Mutations in a minibinder against mouse DHX33

The target is the helicase ATP-binding domain of the ATP-dependent RNA helicase DHX33 from Mus musculus.

Target sequence: LAQLRNLDNAVLIGETGSGKTTQIPQYLYEGGISRQGIIAVTQPRRVAAISLATRVSDEKRTELGKLVGYTVRFEDVTSEDTRIKFLTDGMLLREAISDSLLRKYSCVILDEAHERTIHTDVLFGVVKTAQKRRKELGKLPLKVIVMSATMDVDLFSQYFNRAPVLYLE

Starting binder sequence: DDDDIISFIAYFSGLDSKKKDRIVKSYIKRFKAAIKDSDDDDLLDTAQIVYDIFKKFGLLSPKLKKEFKKLIDEIKKR

All structures and binding outcomes below are in silico predictions from a model, not measurements.

1. A10E+Y11W+F31E+D52E scores far below the starting binder, which remains the template. In the template, binder Y11 lies against target K128 and K132, F31 against target I118, and D52 against target I97. The mutant has no reliable pose, so its contacts cannot be read. Placing a charge beside hydrophobic I118 is one plausible cost.

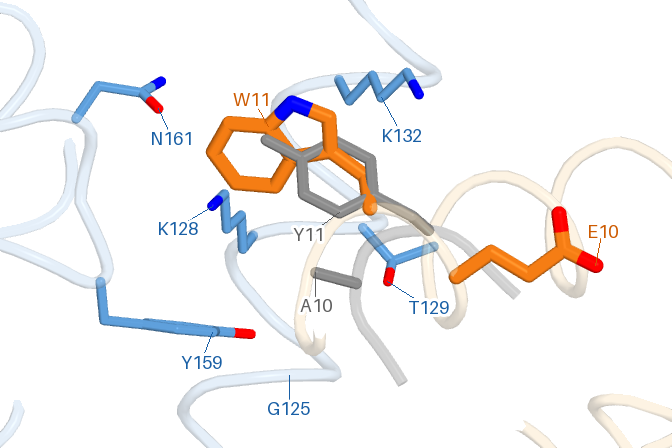
Y11W and A10E near target G125, K128 and K132, with the variant laid onto the earlier pose (old side chains gray, new ones orange, target residues blue). Throughout, dashed lines are the polar contacts of just the one model drawn; a bond that most other predictions lack is treated as absent in the text.

2. F8L+I9H+Y27H+D45N is predicted to diminish binding sharply. Binder position 8 loses its contacts with target D121, F124 and Y159, and H27 keeps target V122 but not I118. In helix 3, the salt bridges from D45 to target R73 and R94 give way to a neutral contact and a hydrogen bond. Both nonpolar and charged losses may contribute.

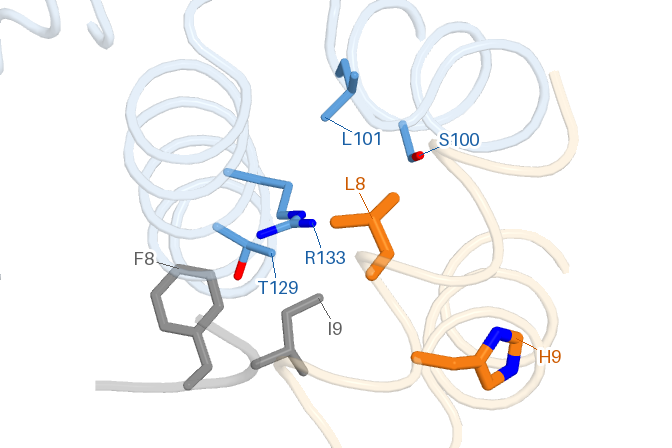
F8L and I9H with target S100, L101, T129 and R133, the old binder laid onto the new pose.

3. D2Y+F8T+R30D+F57L also scores far below the template, and the pose shifts. Binder R30 in helix 2 forms a salt bridge with target D121 and a hydrogen bond to the target R116 backbone; aspartate makes neither and would be expected to repel D121. L57 loses the phenylalanine's contacts with target S100, V126 and T129. A new hydrogen bond from T8 to target Y159 evidently does not compensate.

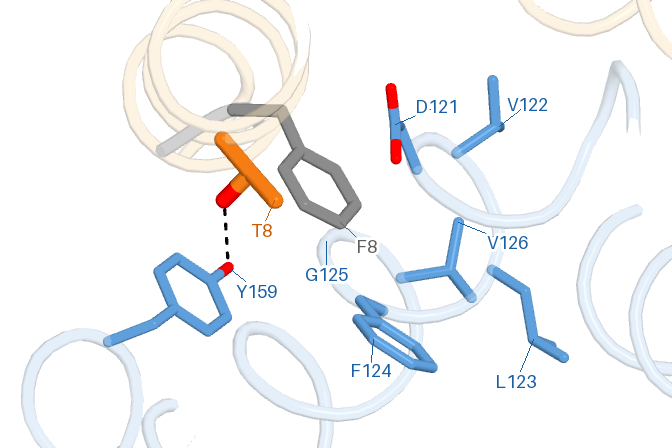
F8T with target F124, G125 and Y159.

4. S7L+G14D+Y27F+D73E is predicted to boost binding and becomes the template. Binder D14, in the loop after helix 1, forms a salt bridge with target K132 that glycine could not make. F27 sheds the tyrosine hydroxyl, stays against target I118 and V122, and also reaches D121. Binder L7 and E73 make no persistent contact, so the new charge pair and the less polar ring are the likelier contributors.

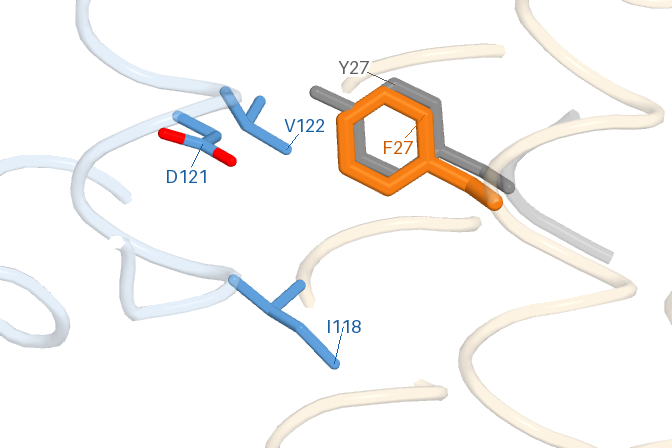
Y27F with target I118, D121 and V122.

5. F12W+S13N+D14V+F54E scores far below the new template and yields no dependable pose. Valine cannot keep the salt bridge from binder position 14 to target K132. The mutations also enlarge F12, which rests on target G125, and put a charge in place of F54, which touches target V122. Any of these could be responsible.

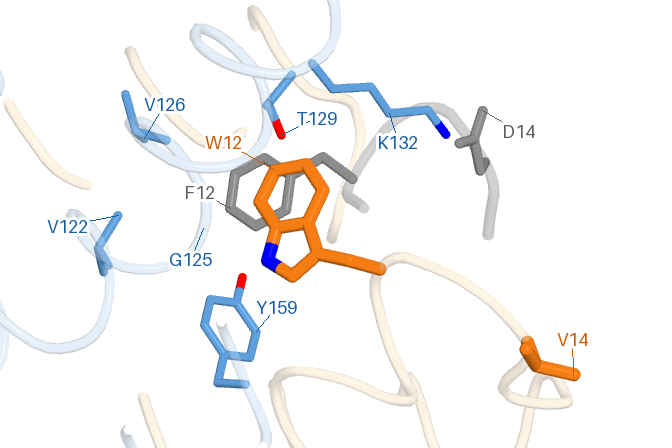
F12W and D14V with target G125, T129 and K132.

6. For I9W+V50I+I53M+K56L, predicted binding diminishes greatly. Binder L56 loses the lysine's hydrogen bond to the target I97 backbone, and Y11 leaves target K132. Yet W9 adds target G125, I50 adds target I118, and M53 retains its neighbors, so the contacts do not fully explain the drop. The larger side chains may crowd the interface.

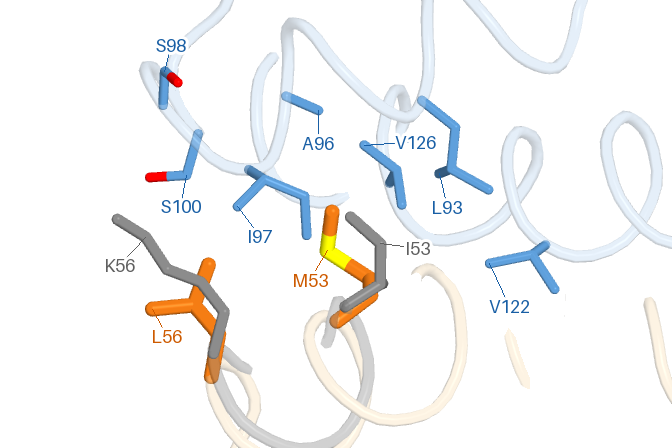
I53M and K56L with target L93, A96, I97 and S100.

7. S13D+I53V scores above the template and replaces it. Binder D13 forms a salt bridge with target R133, so two adjacent loop aspartates now face two adjacent basic residues. The smaller V53 keeps target L93 and I97 while releasing A96 and V126. Nearby, binder F57 gains target R133, and K56 trades its backbone hydrogen bond for contact with target S100. Charge pairing is a plausible source of the gain, although the two mutations are not separated.

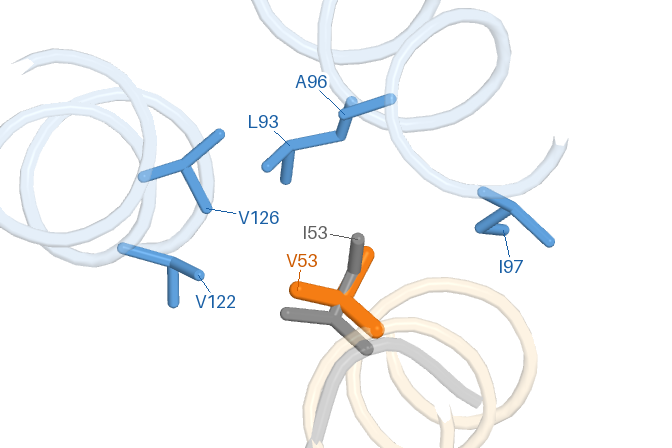
I53V with target L93, A96, I97 and V126.

8. A10T+D13K is predicted to diminish binding. Binder K13 replaces the salt bridge to target R133 with a close approach of two positive charges, while T10 only grazes the target. Binder F12 loses target T129, and F57 loses target R133. The charge reversal is the most likely cause.

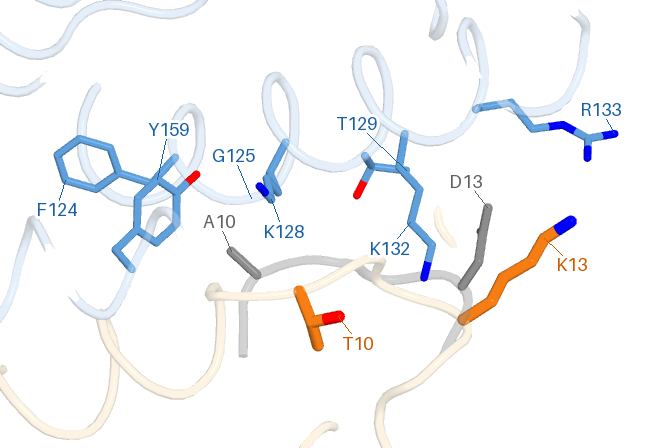
A10T and D13K with target K128, T129 and R133.

9. F12Y+A34E scores below the template. Binder F12 sits against target G125, V126 and T129, with a hydrogen bond from its backbone to T129, whereas Y12 contacts target K128 instead. The salt bridges from binder D13 and D14 both disappear. Position 34 makes no lasting contact in either form, which suggests that the added hydroxyl fits poorly and displaces the loop.

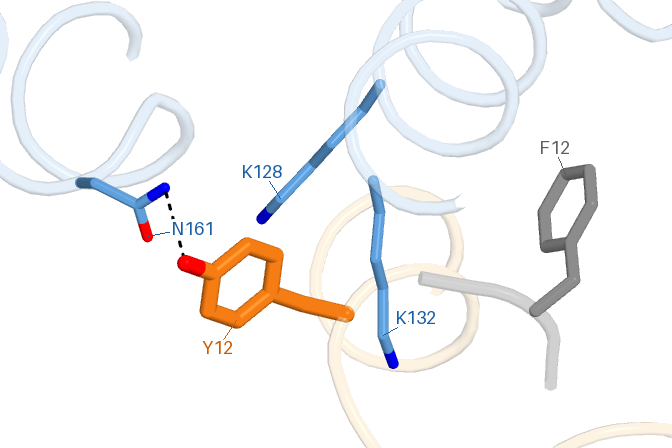
F12Y with target K128 and K132, the old binder laid onto the new pose.

10. F31L+I49L leaves predicted binding essentially unchanged, and the template is kept. Binder L31 only brushes target I118, while L49 retains target L93 and R94 and adds G90. Binder D45 loses its salt bridge to target R94, and K56 regains its hydrogen bond to the target I97 backbone. These small exchanges may offset one another.

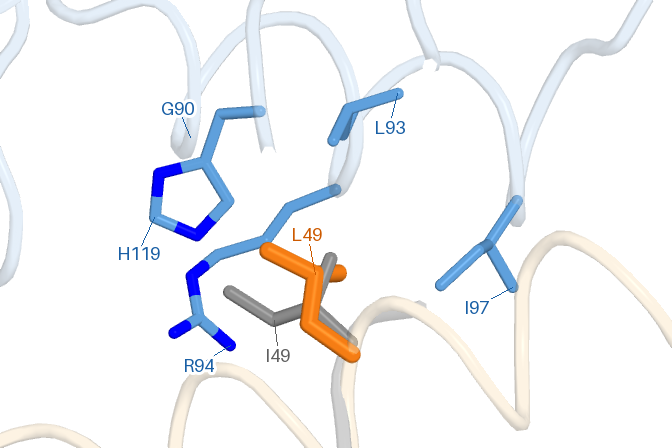
I49L with target G90, L93 and R94.

11. I6Y+F27M scores about level with the template and is not carried forward. Binder Y6 in helix 1 newly reaches target L155 and Q158, and D2 gains a salt bridge to target R116. M27 keeps target I118 but gives up D121 and V122. Gains along helix 1 may mask a cost of removing the ring.

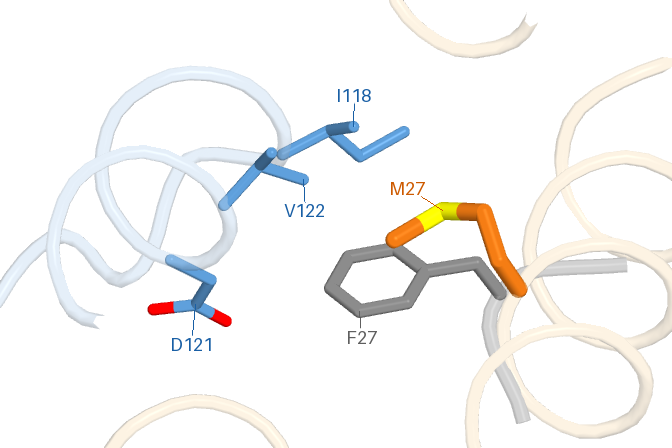
F27M with target I118, D121 and V122.

12. With D3K+F31L, predicted binding holds steady and the template stands. Binder position 3 has no stable target contact with either charge, and L31 lies against target I118 as phenylalanine does. Together with design 10, this suggests that the contact does not require an aromatic ring.

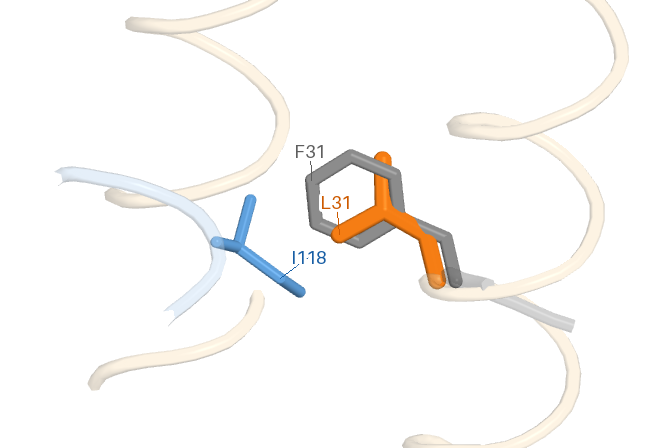
F31L with target I118.

13. F8H+F12V is predicted to diminish binding. Binder F8 no longer makes a persistent contact in this template, and H8 only skims target Y159. V12 loses all of the phenylalanine's contacts with target G125, V126 and T129, and binder Y11 also leaves T129. Valine is probably too short to anchor the loop on this target helix.

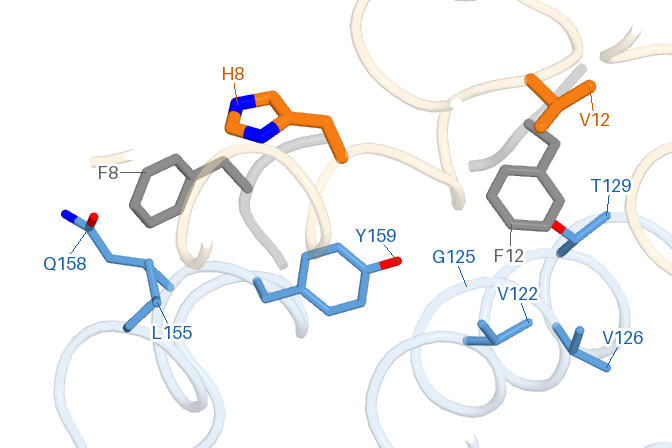
F12V and F8H with target G125, V126, T129 and Y159.

14. L7G+D13E+D14N+D45E scores below the template. Binder E45 preserves the salt bridges to target R73 and R94, but E13 and N14 lose theirs to target R133 and K132. Since glutamate retains the charge, side-chain length may also matter at position 13. Glycine at position 7 could additionally destabilize helix 1.

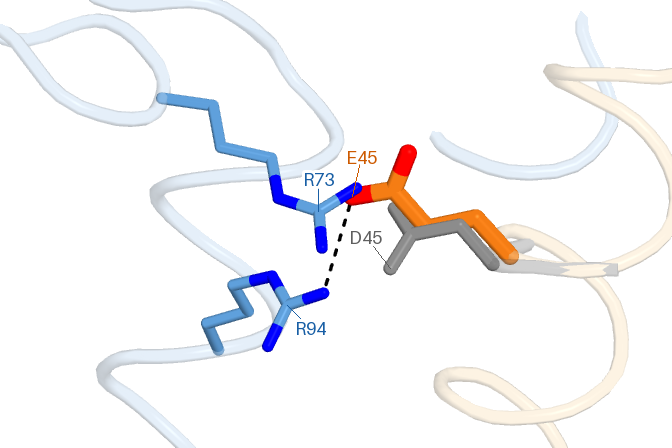
D45E with target R73 and R94.

15. D4E+F8L makes little difference to predicted binding and is not adopted. Binder E4 loses the aspartate's salt bridge to target R116, and position 8 makes no persistent contact before or after. This part of helix 1 appears to contribute little in the current template.

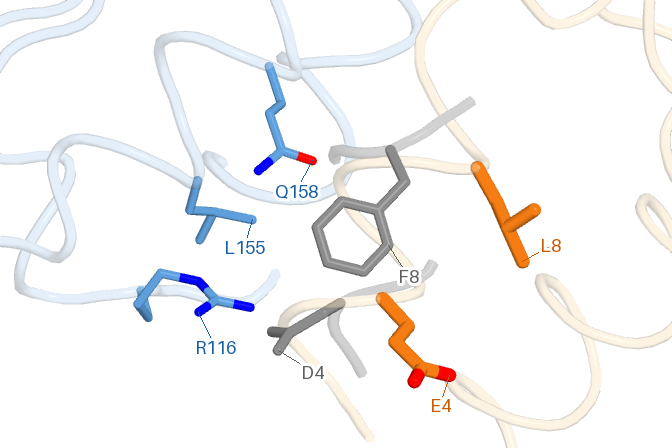
F8L and D4E with target R116, L155 and Q158.

16. V50A+F57Y scores far below the template. Both mutations lie in binder helix 3: A50 loses target V122, and Y57 keeps target T129 but loses S100, V126 and R133. Binder Y11 and F12 also leave T129. A gap at position 50 and a poorly accommodated hydroxyl at position 57 are both plausible causes.

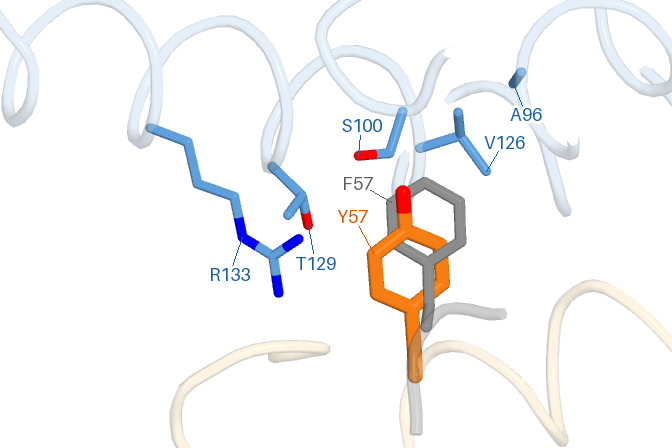
F57Y with target S100, V126, T129 and R133.

17. L7W+Y11T+D13Q+F31Y is predicted to diminish binding markedly. Binder T11 lacks the tyrosine's hydrogen bond to target E136 and its contacts with K132 and R133, while neutral Q13 cannot form the salt bridge to R133. Y31 stays on target I118, but binder T46 loses I118 and its hydrogen bond to target H119. New contacts from W7 to target D121, V122 and G125 apparently do not offset these losses.

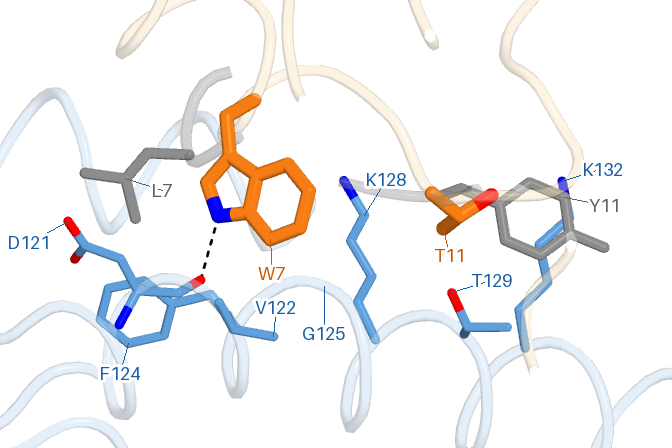
L7W and Y11T with target D121, V122, G125 and K128, the old binder laid onto the new pose.

18. F8M+A10V+F27L+V53E scores far below the template, with a shifted pose. Binder E53 loses the valine's contacts with target L93 and I97, and L27 retains only target I118. In the loop, Y11 and F12 also lose contacts. A carboxylate facing a hydrophobic patch is a likely contributor, though it is not tested alone.

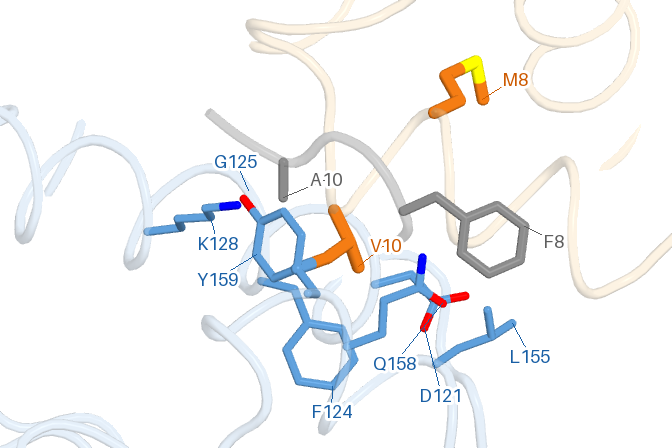
A10V and F8M with target G125 and Y159.

The best design overall is design 7, which carries S7L+S13D+G14D+Y27F+I53V+D73E. It scores above the starting binder, and its predicted interface is confident.

Final binder sequence: DDDDIILFIAYFDDLDSKKKDRIVKSFIKRFKAAIKDSDDDDLLDTAQIVYDVFKKFGLLSPKLKKEFKKLIEEIKKR

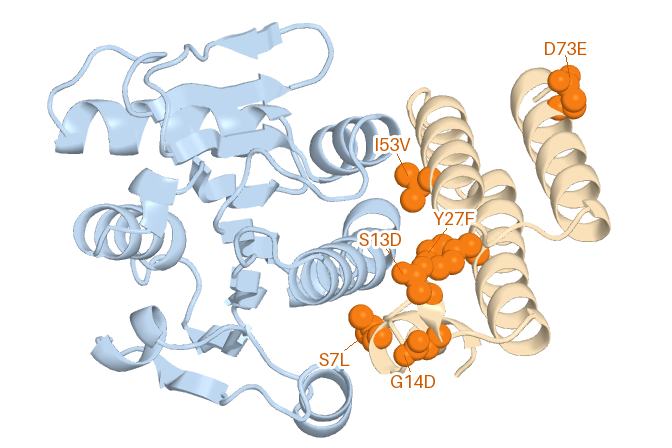
The final complex, with the target in pale blue, the binder in pale orange and side chains that differ from the start as orange spheres.

The predictions favor a hydrophobic center bordered by paired charges, although every design combines mutations and individual roles are inferred. In the center, binder F27 and phenylalanine or leucine at position 31 cover target I118, V50 and F54 meet target V122, and isoleucine or leucine at position 49 joins V53 on the target L93 and I97 patch. Binder F12 and F57 lie against target V126 and T129, and both appear to prefer phenylalanine to tyrosine or to the smaller residues tried.

At the edges, the predictions favor aspartates at binder positions 13 and 14 for target R133 and K132, an acid at position 45 for target R73 and R94, and arginine at position 30 for target D121. Binder Y11 and T46 supply hydrogen bonds to target E136 and H119, while positions 3, 4 and 8 appear tolerant in the final design. The predictions disfavor acids at the hydrophobic positions 31, 53 and 54, a positive charge facing target R133, neutralizing the loop aspartates, and enlarging several interface side chains at once.